The binder covered a patch of short strands and adjoining loops on a bacterial biotin carboxyl carrier protein, a subunit of acetyl-CoA carboxylase. The surface mixed hydrophobic side chains, glutamates and exposed backbone. All structures and binding effects here were computed, and none was tested experimentally.

Target sequence: MSKIVAVMAGNVYQILVKPGDQVEAGQNVVVLESMKMEIAITVGSGGTVKEVIVSEGDFVNEGDLLIELE

Starting antibody Fv: VH: EVQLVESGGGVVQPGGSLRLSCAASGFTFDNLGSHWVRQAPGKGLEWVSVIRGSEGKTYYADSVKGRFSISRDDSKNSLYLQMNSLRTEDTALYYCAKAETHPSDYPGVGIVGMAVWGQGTTVTVSS VL: QSVLTQPPSASGTPGQRVTISCSGSSSNIGRYRVNWYQQLPGTAPKLLIYSNNYRPSGVPDRFSGSKSGTSASLAISGLQSEDEADYYCAAREDSTDLVFGGGTKLTVL

Modelled complex:
């Protein structure tokens, strides 16, 4: 079970996946607004999205859980 | 090679309808943002619409709200623009454009920008 | 009436440095980063600068961008004849998602 976490603090701007989706290594899964930039967070390893922990508009700190993979 | 190819343009009378298509090759459409941008003859670029996010949210320029509808068909790897109640001021070259990520100073983090454009399809609205 | 204001034209001779300005407001450039697009005659736009000052692969380093307050600037050093094109700034806008500048036609004399 892999966990995708915020690499820096920011606001969740876009969620790009939903539960049940198949994702591949390097795929974009969440866009954060951080330091006035729109930054995309990728998965390191492929898998099936189990749960999306965050909602658009949420503030997250570095290390906060965004997405769980199966 | 990554490409976007638009089609479906033509000549229509005011009040008419057209459906534009944009086929992607060399990549698949994703949820990062897929746009239509138009350019009237001799004029600048005007953003028209986007579909983005996992829920397929859509946004439109005020000039086209209620008349145009953007959609995406993942099975055909294609983006569409349904244009209804066309007006002469809708005459333009219509581009399909796709947001992609670009390198940043942080490993595993990409910066979003609109990097892939098609060559456009021409819509002429005249009586 | 573009939300982002650019001079309609600019010119220079080969080897010179030219700047193109882009003026916005607190609802766009003041809050969000600026991209620049180059449109060569008869072609589709091409991403030239992203996130104020980054260059995509294949864009020469004589193109540079900057931002201060609600304004942005594109600089082209060592101007070449193939730089003759239309240049557009673009930014996210609170009310409409994305806005473009009116464009600047650069002539290389």
């Amino acid at each position: 079970m892999s966990k995708i976490v915020a690499v820096m603090a920011g606001n969740v701007y876009q969620i790009l996946v939903k539960p049940g989706d198949q994702v591949e290594a390097g795929q974009n899964v969440v866009v954060l607004e951080s330091m006035k930039m729109e930054i995309a967070i990728t998965v390191g390893s492929g898998g099936t999205v189990k749960e999306v922990i965050v909602s658009e508009g949420d503030f997250v700190n570095e290390g906060d859980l965004l997405i769980e993979l199966e | 090679e990554v490409q976007l190819v638009e089609s479906g343009g033509g000549v229509v009378q005011p009040g008419g309808s057209l459906r534009l298509s944009c086929a992607a090759s060399g990549f698949t459409f994703d949820n990062l943002g897929s746009h239509w941008v138009r350019q009237a003859p001799g004029k600048g670029l005007e953003w028209v619409s986007v579909i983005r996010g996992s829920e397929g949210k859509t946004y439109y320029a005020d000039s086209v709200k209620g008349r145009f509808s953007i959609s995406r068909d993942d099975s055909k790897n294609s983006l569409y623009l349904q244009m209804n109640s066309l007006r002469t001021e809708d005459t333009a070259l219509y581009y399909c454009a796709k947001a992609e990520t670009h390198p940043s100073d942080y490993p595993g983090v990409g910066i979003v920008g609109m990097a892939v454009w098609g060559q456009g399809t021409t819509v002429t609205v005249s009586s | 009436q573009s939300v982002l204001t650019q001079p309609p034209s600019a010119s220079g001779t080969p080897g010179q440095r030219v700047t193109i300005s882009c003026s916005g407001s607190s609802s766009n450039i003041g809050r969000y980063r600026v991209n620049w697009y180059q449109q060569l005659p008869g072609t589709a736009p091409k991403l030239l600068i992203y996130s104020n000052n980054y260059r995509p692969s294949g864009v020469p380093d004589r193109f540079s961008g900057s931002k201060s307050g609600t304004s942005a600037s594109l600089a082209i050093s060592g101007l070449q004849s193939e730089d003759e094109a239309d240049y557009y700034c673009a930014a996210r806008e609170d009310s409409t998602d994305l806005v473009f500048g009116g464009g600047t036609k650069l002539t290389v004399l």

Numbering runs sequentially along each chain, without an antibody scheme. Binder residues carry a VH or VL label, and unlabelled residues belong to the target. Initially, CDR-H1 and CDR-H2 lay along Y13 to V17, CDR-H3 reached M8 and the E38 to A40 strand, and VL met Y13, E33 and M35 to E38.

Round 1 combined VH S to V at position 54, VH E to R at position 55 and VL R to T at position 33, producing a predicted gain in binding. In CDR-H2, the valine kept the backbone pairing with I15 and extended the packing from L16 and V17 to I15 and K18, plausibly a better use of this partly hydrophobic stretch. VH R55, like the glutamate before it, found no steady partner. VL T33 gave up the arginine's hydrogen bonds to the M35 and K36 backbone but stayed against M37. Elsewhere, VH R52 and VL D97 gained hydrogen bonds to Y13, and VH G53 to Q14. This variant became the current lead.

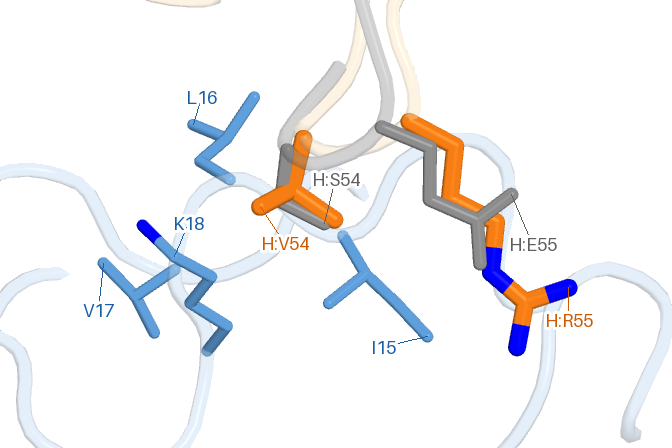
VH S to V at position 54 and E to R at position 55 near I15 to K18, with old side chains gray, new ones orange and target residues blue. Throughout, dashed lines are the polar contacts of just the one model drawn; a bond that most other predictions lack is treated as absent in the text.

In round 2, VH G to F at position 108 with VL R to Q at position 92 was a large predicted loss, with no reliable docking. The glycine had only grazed A40 and T42, whereas the CDR-L3 arginine had bonded to Y13 and formed salt bridges with E33 and E38. Neutral glutamine cannot replace that charge pairing, though the new ring may also have disturbed CDR-H3.

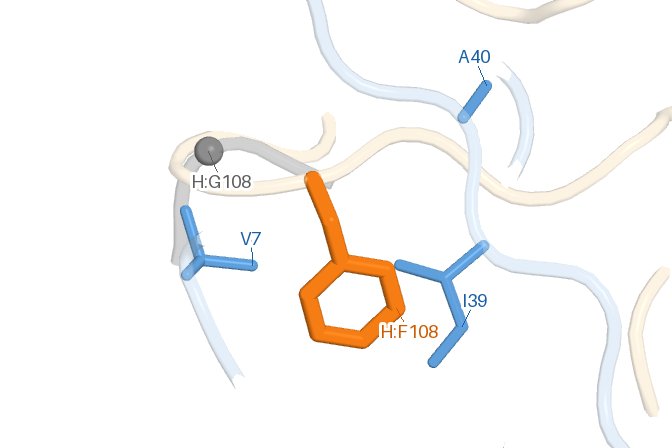
VH G to F at position 108, with V7, I39 and A40.

With round 3's VH N to D at position 31, VH G to F at position 110 and VL T to I at position 33, modelled binding suffered badly. No dependable placement emerged. VH N31 had hydrogen-bonded to the L16 backbone, VH G110 had paired with the A40 backbone, and VL T33 had rested on M37. A bulky ring where two backbones meet was one possible culprit.

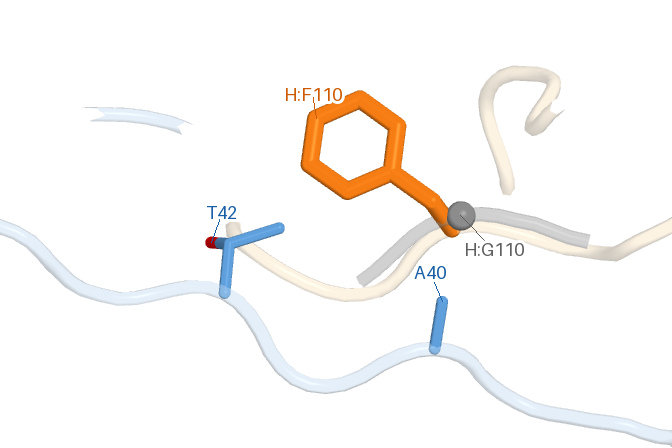
VH G to F at position 110, with A40 and T42.

Round 4 tested VH G to S at position 110, VL T to S at position 33 and VL R to L at position 92, and the prediction was unfavorable. VH S110 preserved the A40 pairing, while VL S33 exchanged M37 packing for hydrogen bonds to K36 and E38. VL L92 still leaned on Y13 but lost the arginine's hydrogen bond and salt bridges, and VH R52 and VL D97 also lost their bonds to Y13. VL R31 picked up E33, apparently without making up the difference.

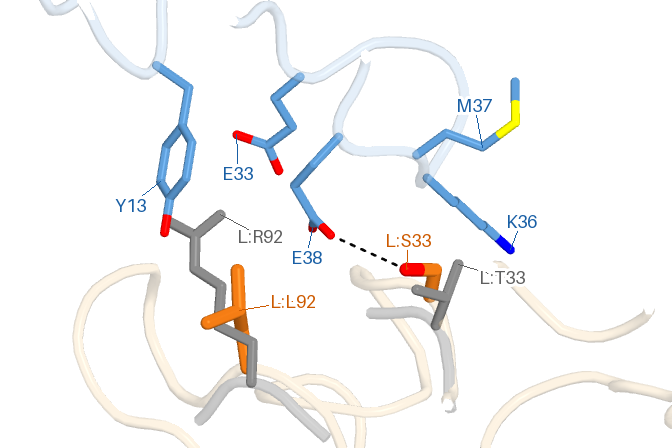
VL R to L at position 92 and T to S at position 33, with Y13, E33 and K36 to E38.

Round 5 paired VH Y to H at position 106 with VH I to N at position 111, and was predicted to bind far worse than the current lead. The tyrosine had covered M8 and M35, and the isoleucine had brushed M37 to I39. Making these CDR-H3 residues more polar may have suited their hydrophobic neighbours poorly, but the docking was too uncertain to tell.

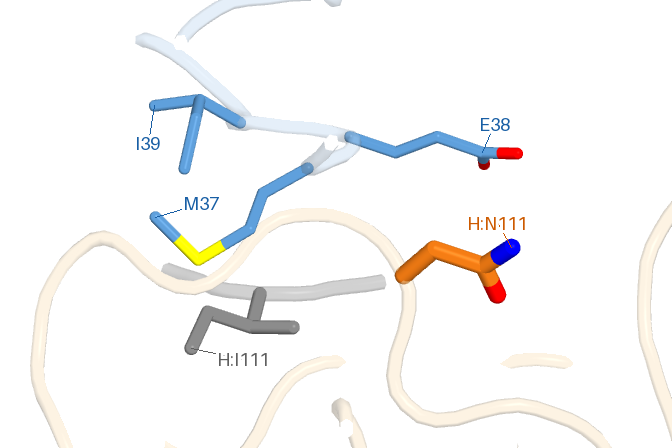
VH I to N at position 111, overlaid on the lead's pose, with M37, E38 and I39.

In the round 6 model, VH V to P at position 109 and VL S to T at position 51 appeared to leave a much poorer binder, without a trustworthy pose. The valine had packed against V7 and I39, while the CDR-L2 serine scarcely reached M37. Proline restricts the backbone and might have distorted the neighbouring pairing with A40.

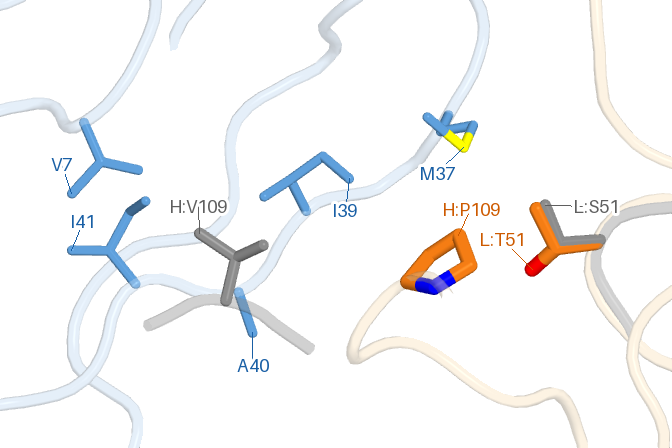
VH V to P at position 109 and VL S to T at position 51, overlaid on the lead's pose, with V7, M37 and I39 to I41.

Round 7 introduced VH L to F at position 32, VH G to N at position 108 and VL R to K at position 92, producing a steep predicted loss and no credible complex. The leucine had sat on L16, where a ring might crowd. Lysine kept the charge but lacks arginine's broad hydrogen-bonding head, which had served Y13, E33 and E38. Losing the flexible glycine could also have mattered.

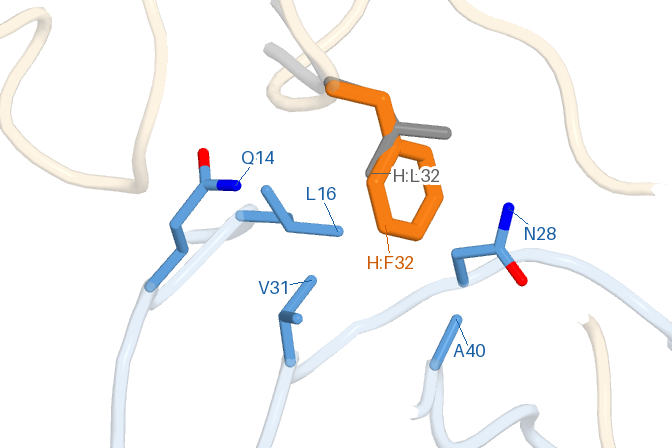
VH L to F at position 32, overlaid on the lead's pose, with Q14, L16, N28, V31 and A40.

Round 8's VH G to V at position 110, VH I to N at position 111 and VL R to F at position 92 were a large loss for computed binding. The model could not place the antibody with confidence. This set added a branched side chain at the A40 pairing, a polar one beside M37 and I39, and an uncharged one opposite E33 and E38. Any of these could have contributed.

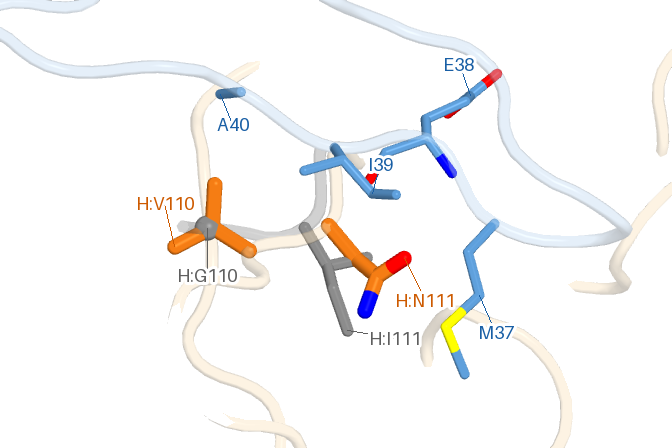
VH G to V at position 110 and I to N at position 111, with M37 to A40.

For round 9, with VL R to G at position 31 and VL Y to S at position 32, predicted binding improved. Both CDR-L1 positions made only glancing contact around E33 and K36, before and after. Removing a positive charge near K36 might have helped, but the framework's VL K67 now approached that same lysine, so the contacts offered no clear explanation. Both substitutions were carried forward.

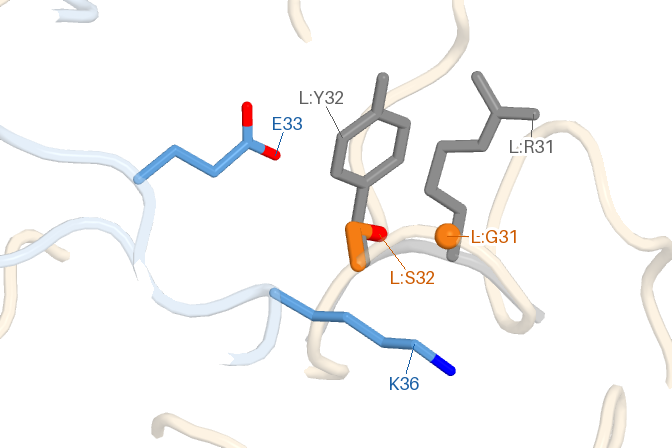
VL R to G at position 31 and Y to S at position 32, with E33 and K36.

Round 10 evaluated VH G to S at position 53, VH Y to I at position 106 and VH G to A at position 110, and the computed call was unfavorable. VH S53 traded the glycine's backbone bond to Q14 for a hydrogen bond to E56. VH I106 kept the M8 packing and VH A110 the A40 pairing, leaving the Q14 bond as the only evident loss.

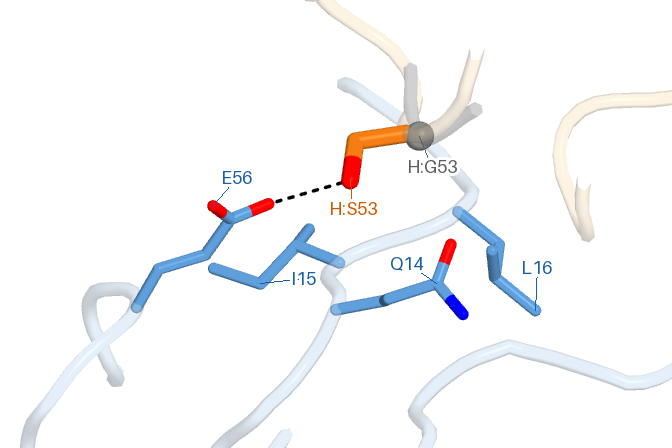
VH G to S at position 53, with Q14, I15, L16 and E56.

Round 11 brought VH G to A at position 110 and VL D to G at position 94, and the variant was predicted to bind better than the current lead. Alanine kept the backbone bond to A40, and VL position 94 had no lasting contact either way. The contacts did not account for the gain, although a methyl group might steady CDR-H3. This became the current lead.

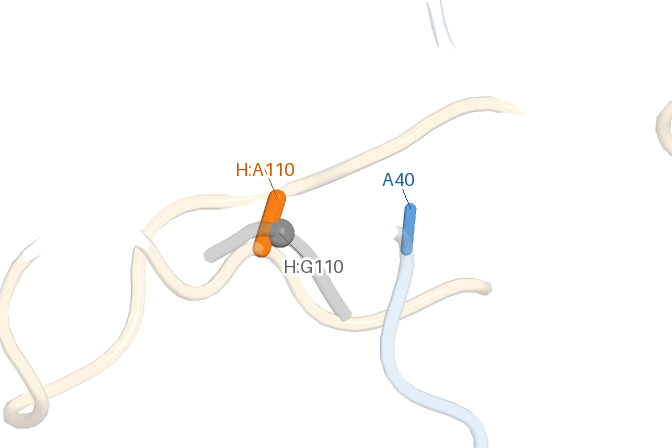
VH G to A at position 110, with A40.

As modelled in round 12, VH G to S at position 53 and VH S to T at position 104 left the antibody much worse at binding. The serine again reached E56 at the expense of the Q14 bond, while VH position 104 stayed out of steady contact. That small exchange hardly explained so large a drop.

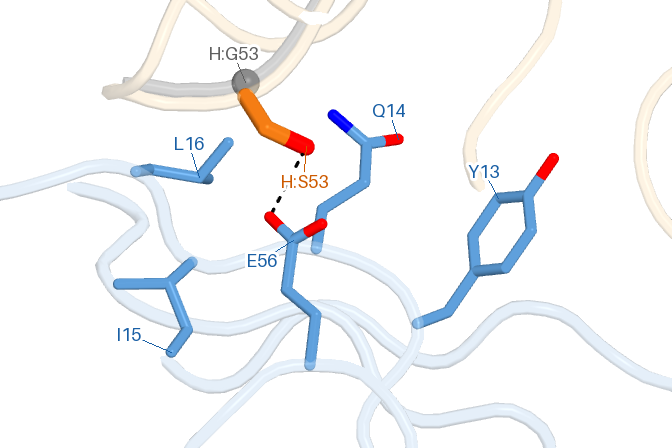
VH G to S at position 53, with Y13 to L16 and E56.

In round 13, VH R to N at position 52, VH G to F at position 53 and VH V to A at position 54 produced a large predicted loss, with no convincing pose. These residues had gripped Y13 to K18 through packing and backbone bonds. Shortening the outer side chains and enlarging the middle one probably spoiled that fit.

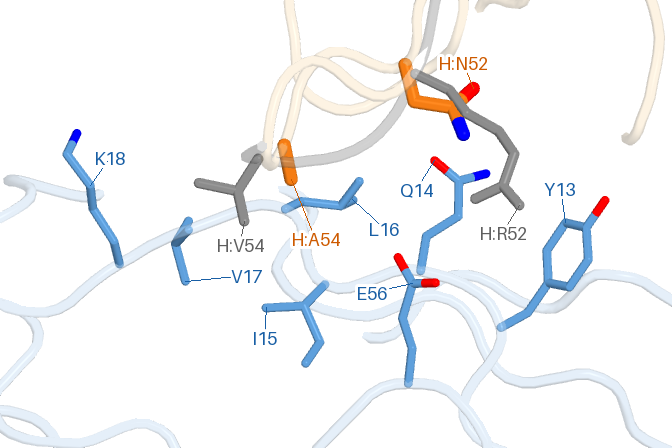
VH R to N at position 52 and V to A at position 54, overlaid on the lead's pose, with Y13 to K18 and E56.

Round 14's VH G to S at position 53, VH Y to I at position 106 and VL D to H at position 97 were a predicted gain. This time the serine kept the backbone bond to Q14 and added hydrogen bonds to Q14 and E56. The isoleucine held M8 but not M35, and VL position 97 lacked a steady partner before and after. The result differed from round 10 only at VL positions 94 and 97, suggesting that these indirectly influenced how the antibody sat. All three substitutions joined the current lead.

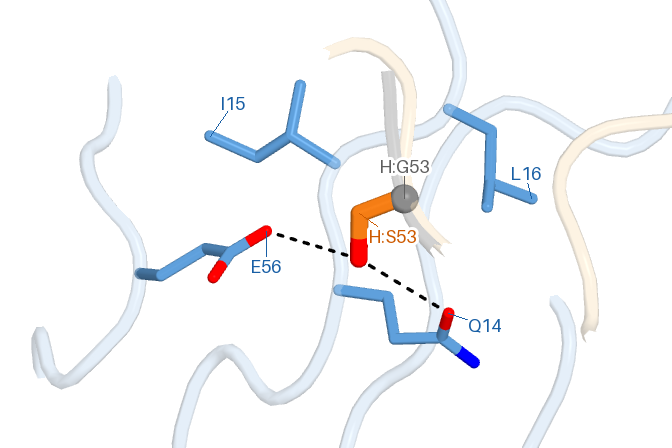
VH G to S at position 53, with Q14 to L16 and E56.

When round 15 made VH L to Q at position 32 and VL S to Y at position 32, predicted binding suffered heavily. Glutamine stayed against L16 but lost the leucine's backbone bond to Q14, and the restored tyrosine merely skimmed E33 and K36. VL S95 also lost its bond to Y13. New CDR-H3 contacts with V7, N28 and T42 apparently did not compensate.

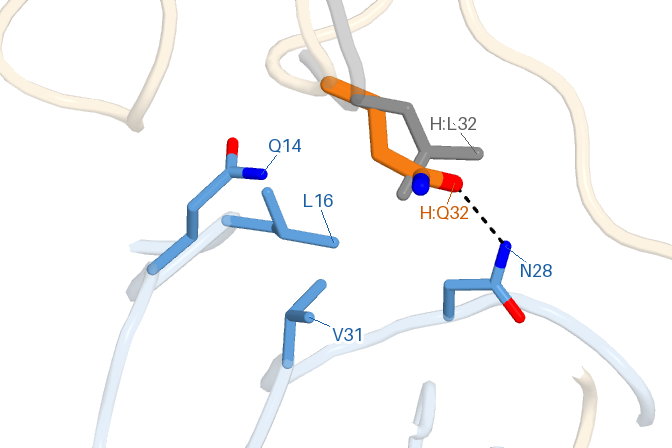
VH L to Q at position 32, with Q14, L16, N28 and V31.

Round 16 assessed VH K to Y at position 57, VL G to F at position 30 and VL T to N at position 33, and the prediction was strongly unfavorable. The binding mode was unresolved. Tyrosine could not reproduce the lysine's salt bridge with E56, and the CDR-L1 changes may have upset the glycine's backbone bond to K36 and the threonine's packing on M37.

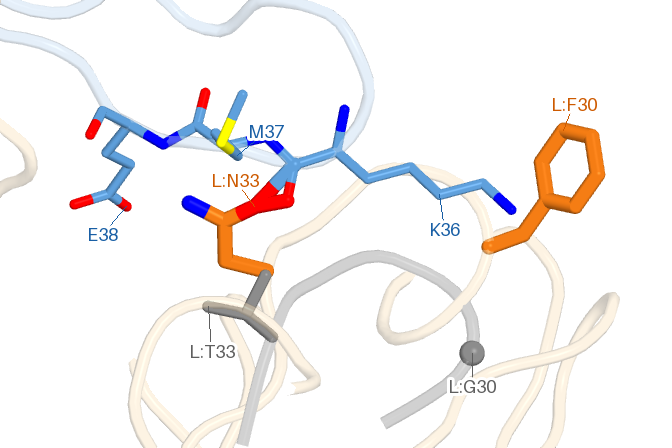
VL G to F at position 30 and T to N at position 33, with K36, M37 and E38.

Round 17 combined VH R to N at position 52, VH I to T at position 106 and VL T to L at position 96, giving a variant predicted to bind far worse, with no secure docking. The arginine had lain across Y13 and Q14, the isoleucine had covered M8, and the threonine had just grazed Y13. Shorter or more polar VH side chains plausibly covered those surfaces less well.

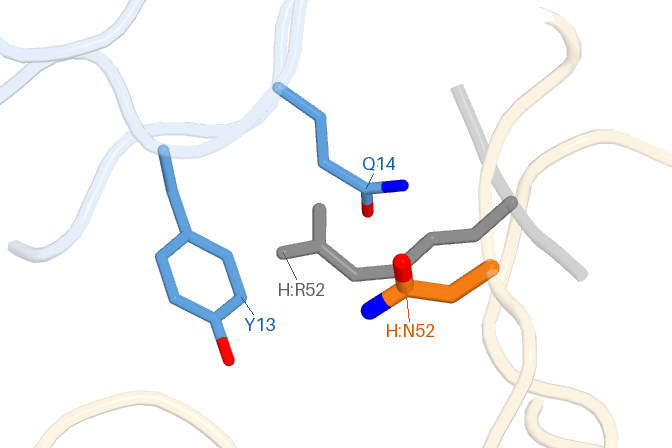
VH R to N at position 52, with Y13 and Q14.

The best design overall came from round 14 and included the substitutions from rounds 1, 9 and 11. It was predicted to bind far better than the start, with a confidently modelled interface.

Final sequence: VH: EVQLVESGGGVVQPGGSLRLSCAASGFTFDNLGSHWVRQAPGKGLEWVSVIRSVRGKTYYADSVKGRFSISRDDSKNSLYLQMNSLRTEDTALYYCAKAETHPSDIPGVAIVGMAVWGQGTTVTVSS VL: QSVLTQPPSASGTPGQRVTISCSGSSSNIGGSTVNWYQQLPGTAPKLLIYSNNYRPSGVPDRFSGSKSGTSASLAISGLQSEDEADYYCAAREGSTHLVFGGGTKLTVL

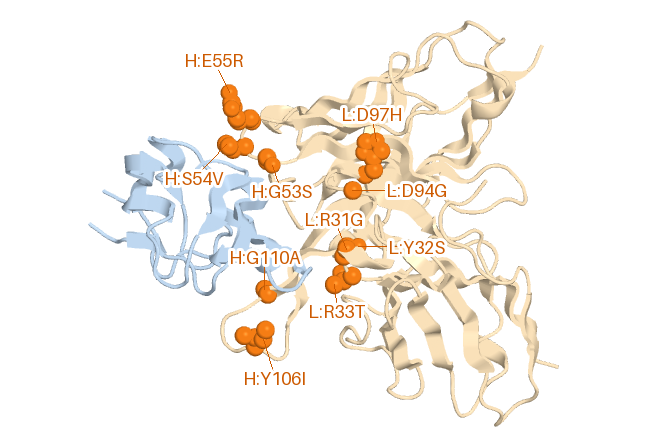
The final complex, with the target pale blue, the binder pale orange and side chains that differ from the start as orange spheres.

Because substitutions came in groups, the preferences at individual positions remain inferences. Along Y13 to K18, the predictions favored an amide at VH 31 and leucine at VH 32 against L16, a long arginine at VH 52, and a compact hydrophobe at VH 54. Serine at VH 53 was favored only where it held Q14 as well as E56, which also paired with VH K57.

In CDR-H3, they favored hydrophobes at VH 106, 109 and 112 against M8, I39 and V31, respectively, with backbone pairing from VH 110 to A40 and VH 112 to E38. On VL, they favored arginine at 92 for Y13, E33 and E38, and small residues at 30 to 33 beside K36 and M37.

The changes to avoid, on these predictions, were replacing VL R92 or VH R52, adding bulk at VH 108 or anything larger than alanine at VH 110, and putting proline or more polar residues into the hydrophobic stretch of CDR-H3.